# Editing a nanobody against tubulin-specific chaperone A

The starting design is a 125-residue nanobody modelled against tubulin-specific chaperone A from Saccharomycodaceae, on a mostly helical surface. Nothing here is measured: both the structures and the effects on binding are computed.

Target sequence: MPPSKLYIKTKALERLLKEEDYYKKELQDQQKLVNTLKDDKSVDPYELKKHIEVLQDTERLFPSLYQKIDEFKVDLENYLKEFSKDSGVSSVQNESSESAPNTNTEAPTANGHGSLSPIDKVEIETLQPLIDELLQKATLAVKNFNSLH

Starting nanobody: QVQLVESGGGSVQAGGSLRLSCAASGTGFPINLRGWFRQAPGKEREGVAALNTRKGSTYYADSVKGRFTVSLDNAKNTVYLQMNSLKPEDTALYYCAALVLRRGPSGSLSPTLYWGQGTQVTVSA

Modelled complex:
């Protein structure tokens, strides 16, 4: 049985944030090693250079990682907005949600307007603690990265 | 690790009733959501009913509202789907599902989704 779109998007963001944690720890360890080797006069300069290059390679991963985190955060937020419109007060307002109520959507009781699963309301209610935690972490991660660069 | 076993399917004439059961085992932790899905031949799988186990909130597909009731027996770790006033269009393979949220070693919440094997319900005209 395929997982829901909400579950897929939530899991995708979770995986990126775990990847961020992994690389932040890796970067911290590499920096400590480089600092230790710089203070050790018996260290082969070529060996030190190799560790500096590994550190720099790790640093280069972060811009694209935070770009992906922001993209997946926004994607999940947008999905939740559409779901809330459809399940909250107004699956009937599929004829153009609040942002564009007059976009000439008829309100067909039909078809693509309820493209979100009817079961999604209980699923989102159940997943909400996880979603809140992930969105908060993603927002902070992107903000911290942008403030340093 | 979590195992879900459905039972209670069978054949019944239109207007009849069946009760499906979904027993969960292999878990030492609470299941956060219990749900029922169905798939008829040639159709996409659809959500039928769901229960948030902490809030007690329930949801039903429009096609089954007023006829189907989901309930939970915590002592048996078993969710039920009472199906009344059955119609031929209720004929499908019915699956239960469980969503579990746990904190992993890093302290972050992680979701896991489990499925049963399904039980057949056939409603004759």

Numbering runs sequentially along each chain, not by an antibody scheme. The binder's CDR3 lies across target Y7, K11, L127, P129 and L130, with polar links to E14, K18, E133 and K137. CDR1 and CDR2 cover the target's stretch from P118 to T126, while framework residues meet its I119 and M1.

Each mutant is made from, and compared with, the best design so far, called the template. Edited positions always belong to the binder.

## K55H

What does K55H do to predicted affinity for the target? It lowers it. K55, in CDR2, rests against target E125, and the mutant cannot be placed reliably. Histidine is shorter and mostly neutral, so it may be a poorer neighbour for that acidic side chain.

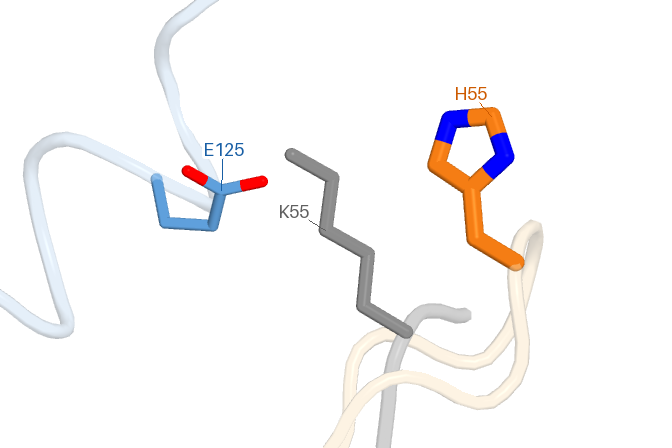
K55H beside target E125, with the old side chain gray, the new one orange and the target's residues blue. Here and below, any dashes link polar atoms that lie close in one sampled model; a bond that most other predictions lack is treated as absent in the text.

## L33H and L109Y

True or false: L33H with L109Y weakens predicted binding? True. L33 in CDR1 packs against target V122 and T126; L109 in CDR3 covers target P129 and L130 and hydrogen-bonds to E133 through its backbone. The mutant's pose is uncertain. Either ring might fit poorly where a leucine sat, but their effects cannot be separated.

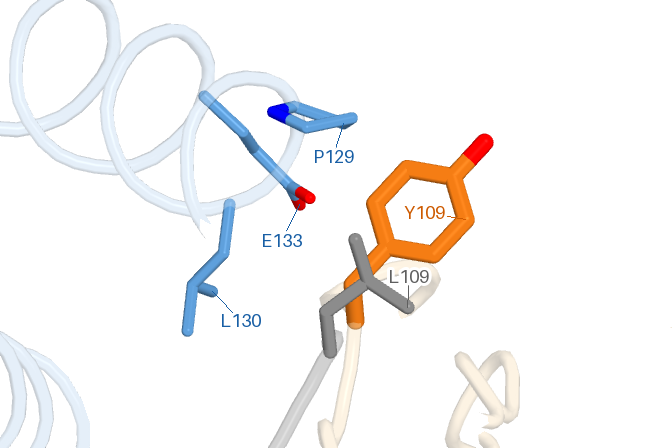
L109Y with target P129, L130 and E133.

## Y59P and R103K

Is the Y59P, R103K mutant a predicted improvement over the template? No, it is about on par. Y59 in CDR2 lies on target P118, I119 and V122, and R103 in CDR3 forms a salt bridge with target E133. Lysine keeps the charge, whereas proline gives up the aromatic ring. With no dependable pose, the contacts cannot explain why so little changes.

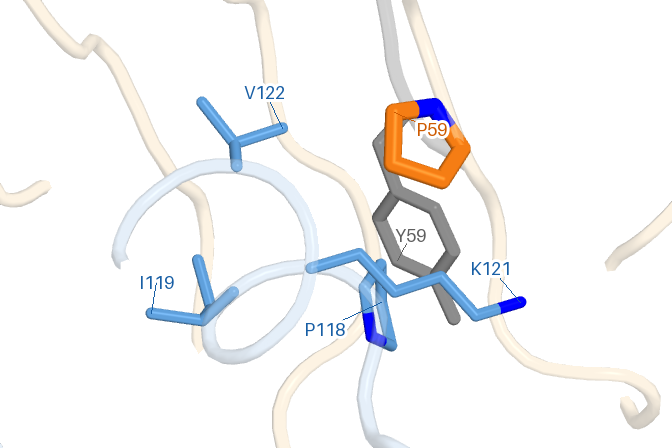
Y59P with target P118, I119, K121 and V122.

## R103L

What consequence does R103L have for modelled binding? It becomes weaker. Leucine cannot make arginine's salt bridge to target E133, and no clear pose emerges. Since lysine was tolerated alongside Y59P, positive charge is plausibly what this position needs.

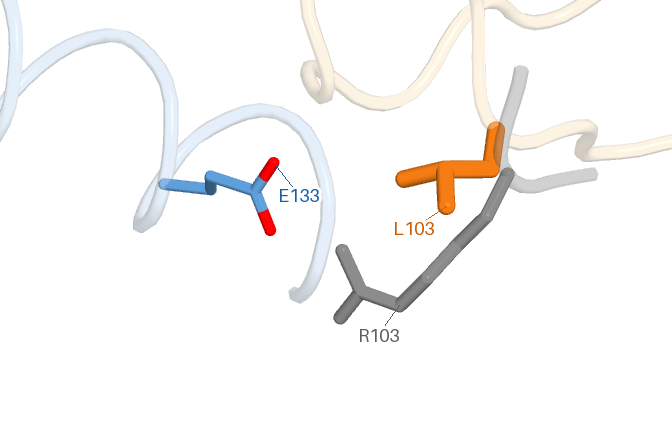
R103L near target E133, with the mutant laid onto the template's pose.

## S110G

How does S110G affect predicted affinity? It reduces it. S110, in CDR3, hydrogen-bonds to target E14 and K18. Glycine removes the hydroxyl and loosens the backbone, either of which could cost binding, though the mutant's own contacts are unresolved.

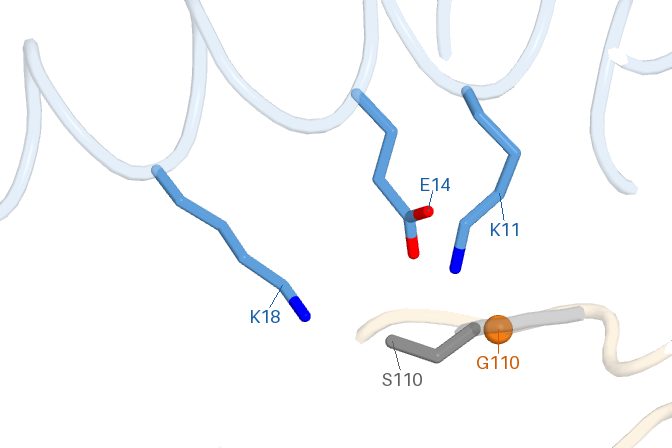
S110G with target K11, E14 and K18.

## S110A

True or false: S110A is expected to make the nanobody a weaker binder? True. The pose is again uncertain. Alanine lacks the hydroxyl without adding glycine's flexibility, so the common cause is probably the loss of a polar partner for target E14 and K18.

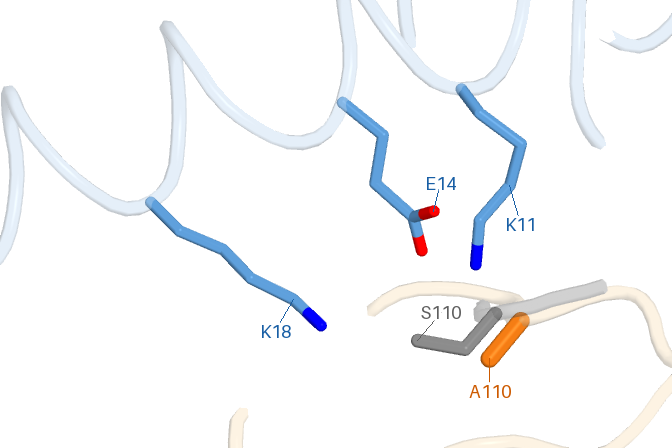
S110A with target K11, E14 and K18.

## L33F and S57G

Do L33F and S57G together improve on the template's predicted binding? No, they roughly match it. Phenylalanine offers a larger nonpolar group to target V122 and T126, while glycine removes the CDR2 serine that hydrogen-bonds to target E125. No trustworthy pose shows whether both edits are harmless or one offsets the other.

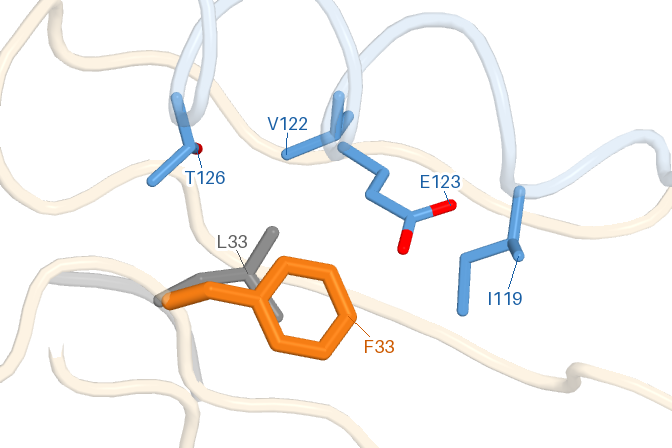
L33F laid onto the template's pose, with target I119, V122, E123 and T126.

## L109I and S110A

What follows for computed binding from L109I with S110A? It weakens. Isoleucine reshapes the side chain covering target P129 and L130, and alanine removes the hydroxyl facing E14 and K18. The mutant has no reliable placement. S110A already does harm alone, so this says little about isoleucine.

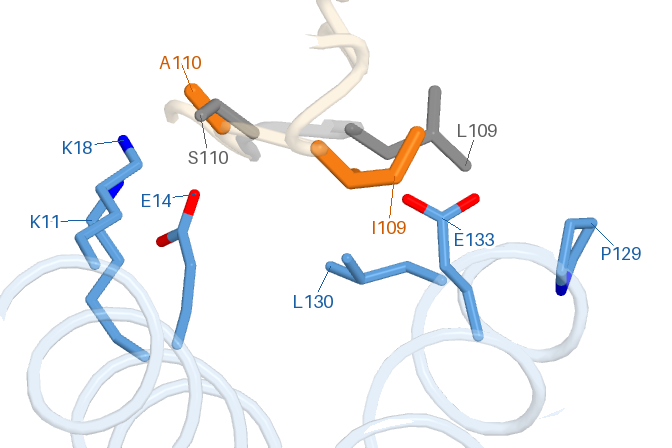
L109I and S110A laid onto the template's pose, with target K11, E14, K18, P129, L130 and E133.

## S57T

What does S57T do to expected affinity? It leaves it about unchanged. Threonine keeps serine's hydrogen bond to target E125, and its extra methyl group brings no evident benefit. The template remains the starting design.

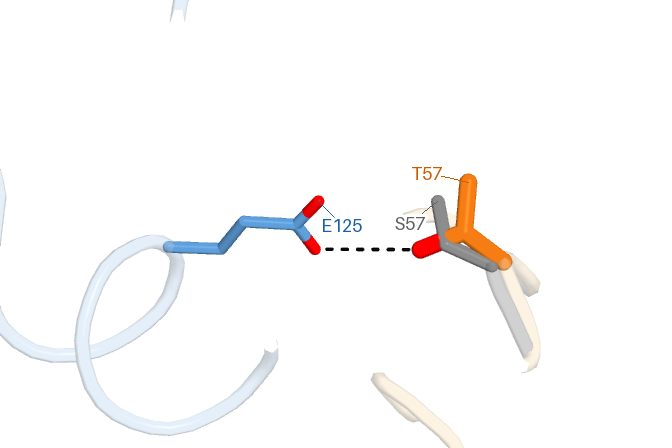
S57T beside target E125, with the old binder laid onto the new pose.

## N52D and S110T

True or false: N52D with S110T lowers predicted affinity? True. N52, in CDR2, hydrogen-bonds to target E125 and T126, and aspartate would put a negative charge beside that glutamate. Threonine at 110 retains a hydroxyl for target E14 and K18. Repulsion at 52 is thus a reasonable suspect, but the edits come together and the pose is unsettled.

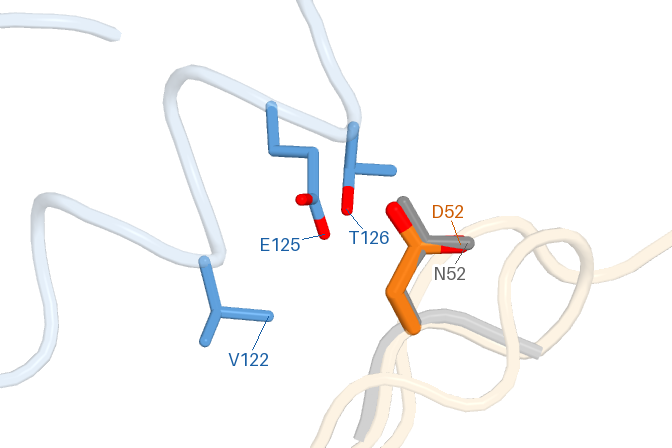
N52D laid onto the template's pose, with target V122, E125 and T126.

## N32P and L113T

Is the N32P, L113T mutant a modelled improvement? No, it is a step backward. N32 in CDR1 only grazes target T126, while L113 in CDR3 leans on target P3 and Y7. Proline restricts the backbone and threonine branches close to it, so either might disturb its loop. Without a convincing pose, the cause stays open.

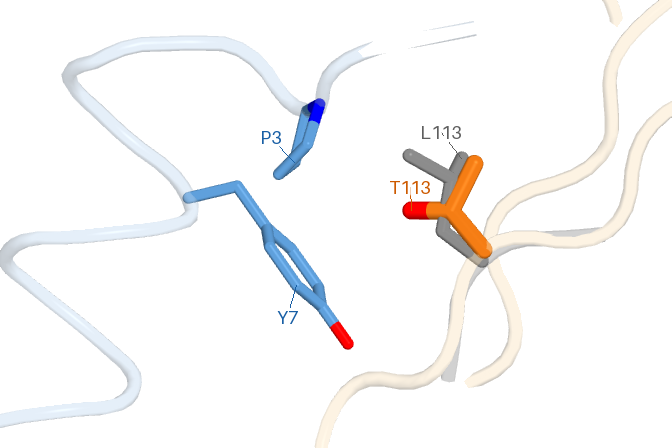
L113T laid onto the template's pose, with target P3 and Y7.

## L113N

What consequence does L113N have for predicted binding? Hardly any. Asparagine still lies against target Y7 but loses leucine's contact with P3, which suggests that this contact is dispensable. The edit is not adopted here.

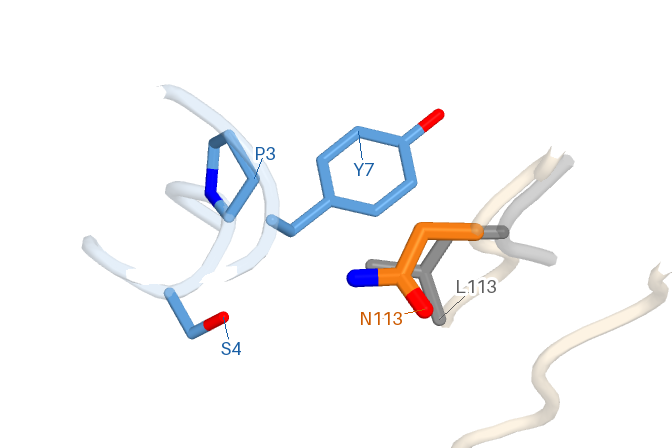
L113N with target P3, S4 and Y7.

## L33S and S110T

What do L33S and S110T do to computed affinity? They raise it, and the mutant becomes the template. Serine at 33 gives up target V122 but stays against T126 and now hydrogen-bonds to it. Threonine at 110 keeps the bonds to target E14 and K18, and binder A61 gains contact with target P118. The new hydrogen bond or a stiffer CDR3 could contribute, but neither edit is tested alone.

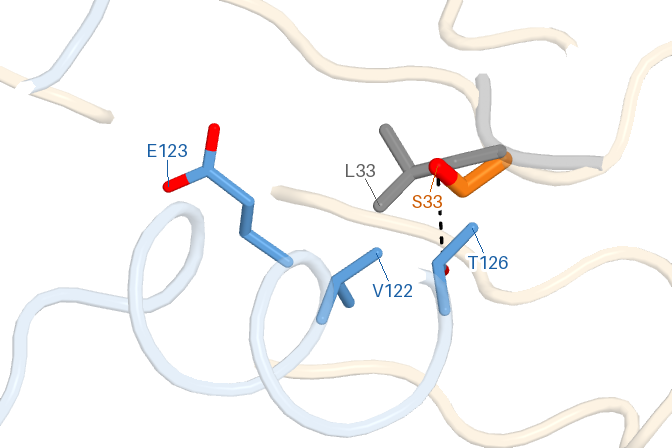
L33S with target V122, E123 and T126.

## S33T

True or false: S33T makes the new template a weaker binder in the prediction? True, so serine stays. Threonine could in principle keep the hydrogen bond to target T126, but its placement is unclear. Bulk alone is an unlikely reason, since leucine fits here; branching next to the backbone may be the difficulty.

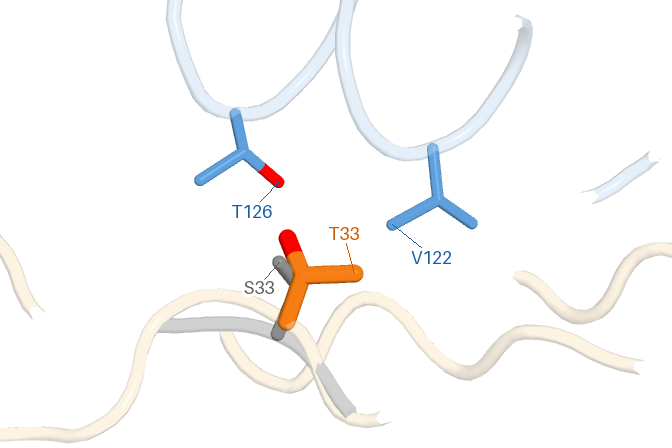
S33T laid onto the template's pose, with target V122 and T126.

## L113N with S33 and T110

Is L113N a predicted improvement over this template? Yes, and it is carried forward. Leucine touches target P3 and Y7, with a backbone hydrogen bond to Y7; asparagine keeps only the packing on Y7. Elsewhere, binder N32, S33 and P111 gain contacts with target T126, V122 and L127, respectively. The benefit may come from a resettled interface, and it seems to depend on context, since the same edit was neutral in the starting design.

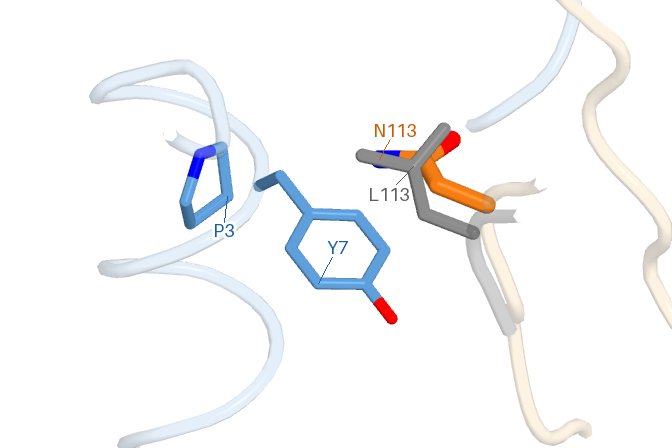
L113N with target P3 and Y7.

## P111A

What consequence does P111A have for modelled binding? It becomes stronger, giving a new template. In CDR3, proline packs against target Y7, K11, L127 and L130 and makes a backbone hydrogen bond to Y7. Alanine loses that packing, but its backbone bonds to both Y7 and K11.

Binder L99 gains contact with target Y7, L101 with P129, and S108 a hydrogen bond to K137. Meanwhile binder N32, S33 and F37 let go of target T126, V122 and M1, respectively. Removing proline's ring frees a backbone NH and may let CDR3 seat better.

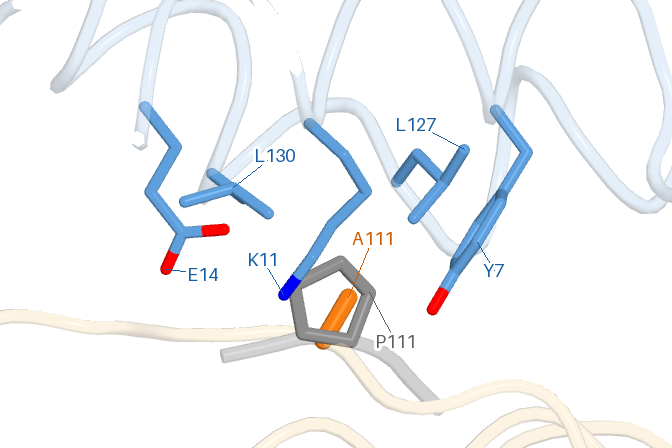
P111A with target Y7, K11, E14, L127 and L130.

## S33L and T112G

How do S33L and T112G change predicted affinity? They increase it, and both enter the template. The restored leucine trades serine's hydrogen bond for packing across target V122 and T126. Position 112, in CDR3, only brushes target Y7 with either residue.

Binder L101 gains contact with target L130, while A50 leaves target I119 and V122 and N52 loses its bond to E125. Better nonpolar cover or a more pliable CDR3 could explain the gain; the pair does not reveal which.

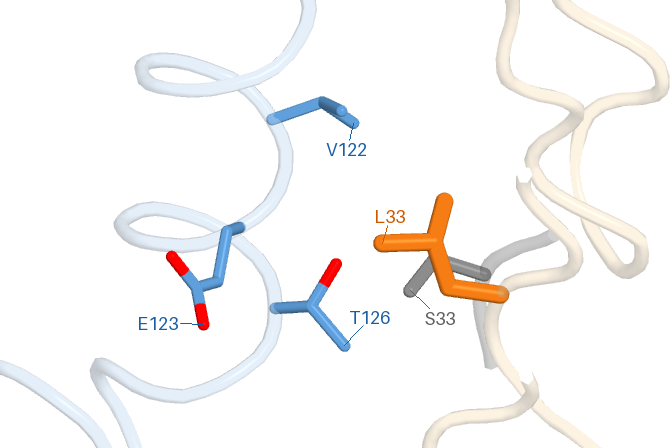
S33L with target V122, E123 and T126.

## R102Y

True or false: R102Y weakens expected binding? False; it barely shifts, and the template keeps arginine. Neither residue at this CDR3 position holds a lasting contact with the target. Neighbouring L101 exchanges target L130 for T126, with no evident net effect.

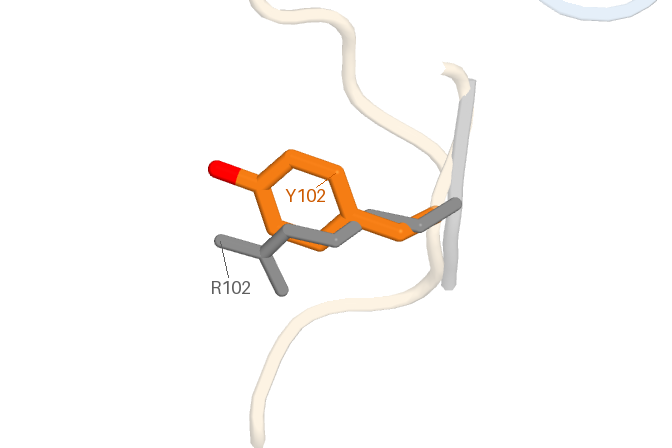
R102Y, with no target residue close enough to be drawn.

## The resulting design

The best design carries S110T, P111A, T112G and L113N, with position 33 back at leucine. It is predicted to bind far better than the starting design, and its interface is modelled with confidence.

Final nanobody: QVQLVESGGGSVQAGGSLRLSCAASGTGFPINLRGWFRQAPGKEREGVAALNTRKGSTYYADSVKGRFTVSLDNAKNTVYLQMNSLKPEDTALYYCAALVLRRGPSGSLTAGNYWGQGTQVTVSA

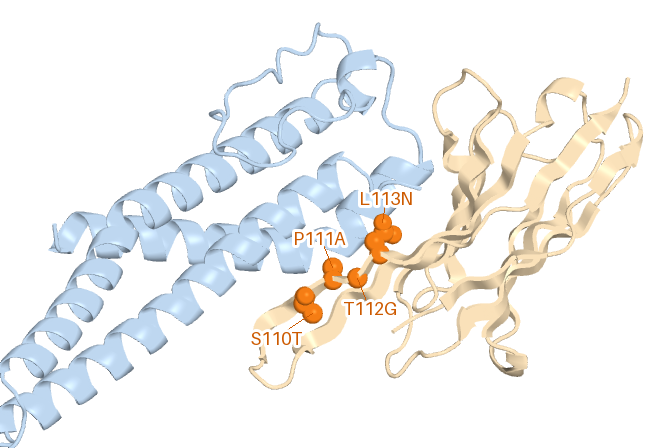
The whole final complex, with the target pale blue, the binder pale orange and side chains that differ from the start as orange spheres.

## What this target wants from a binder

The predictions favor nonpolar cover along the target's helices. Binder L33 sits on V122 and T126, L99 on Y7, T126 and L127, and L101 and L109 on P129 and L130. Binder F37 and Y59 extend this cover to target I119, P118 and V122, while R45, Y95 and W115 surround target M1. Most of these positions are never edited alone, so their support is mainly structural.

Among polar contacts, the predictions favor a positive side chain at binder 103, facing target E133, and a small hydroxyl-bearing one at 110, facing target E14. They also favor alanine over proline at 111, where the backbone bonds to target Y7 and K11. Asparagine at 113, against target Y7, helps in the presence of T110 and S33. Glycine at 112 is supported only together with the return of L33.

The edits to avoid, by these predictions, are those that remove the charge at 103 or the hydroxyl at 110, along with histidine at 55 and threonine at 33. Aspartate at 52, near target E125, is suspect but untested alone. The substitutions tried at 57 and 102 offer no predicted gain.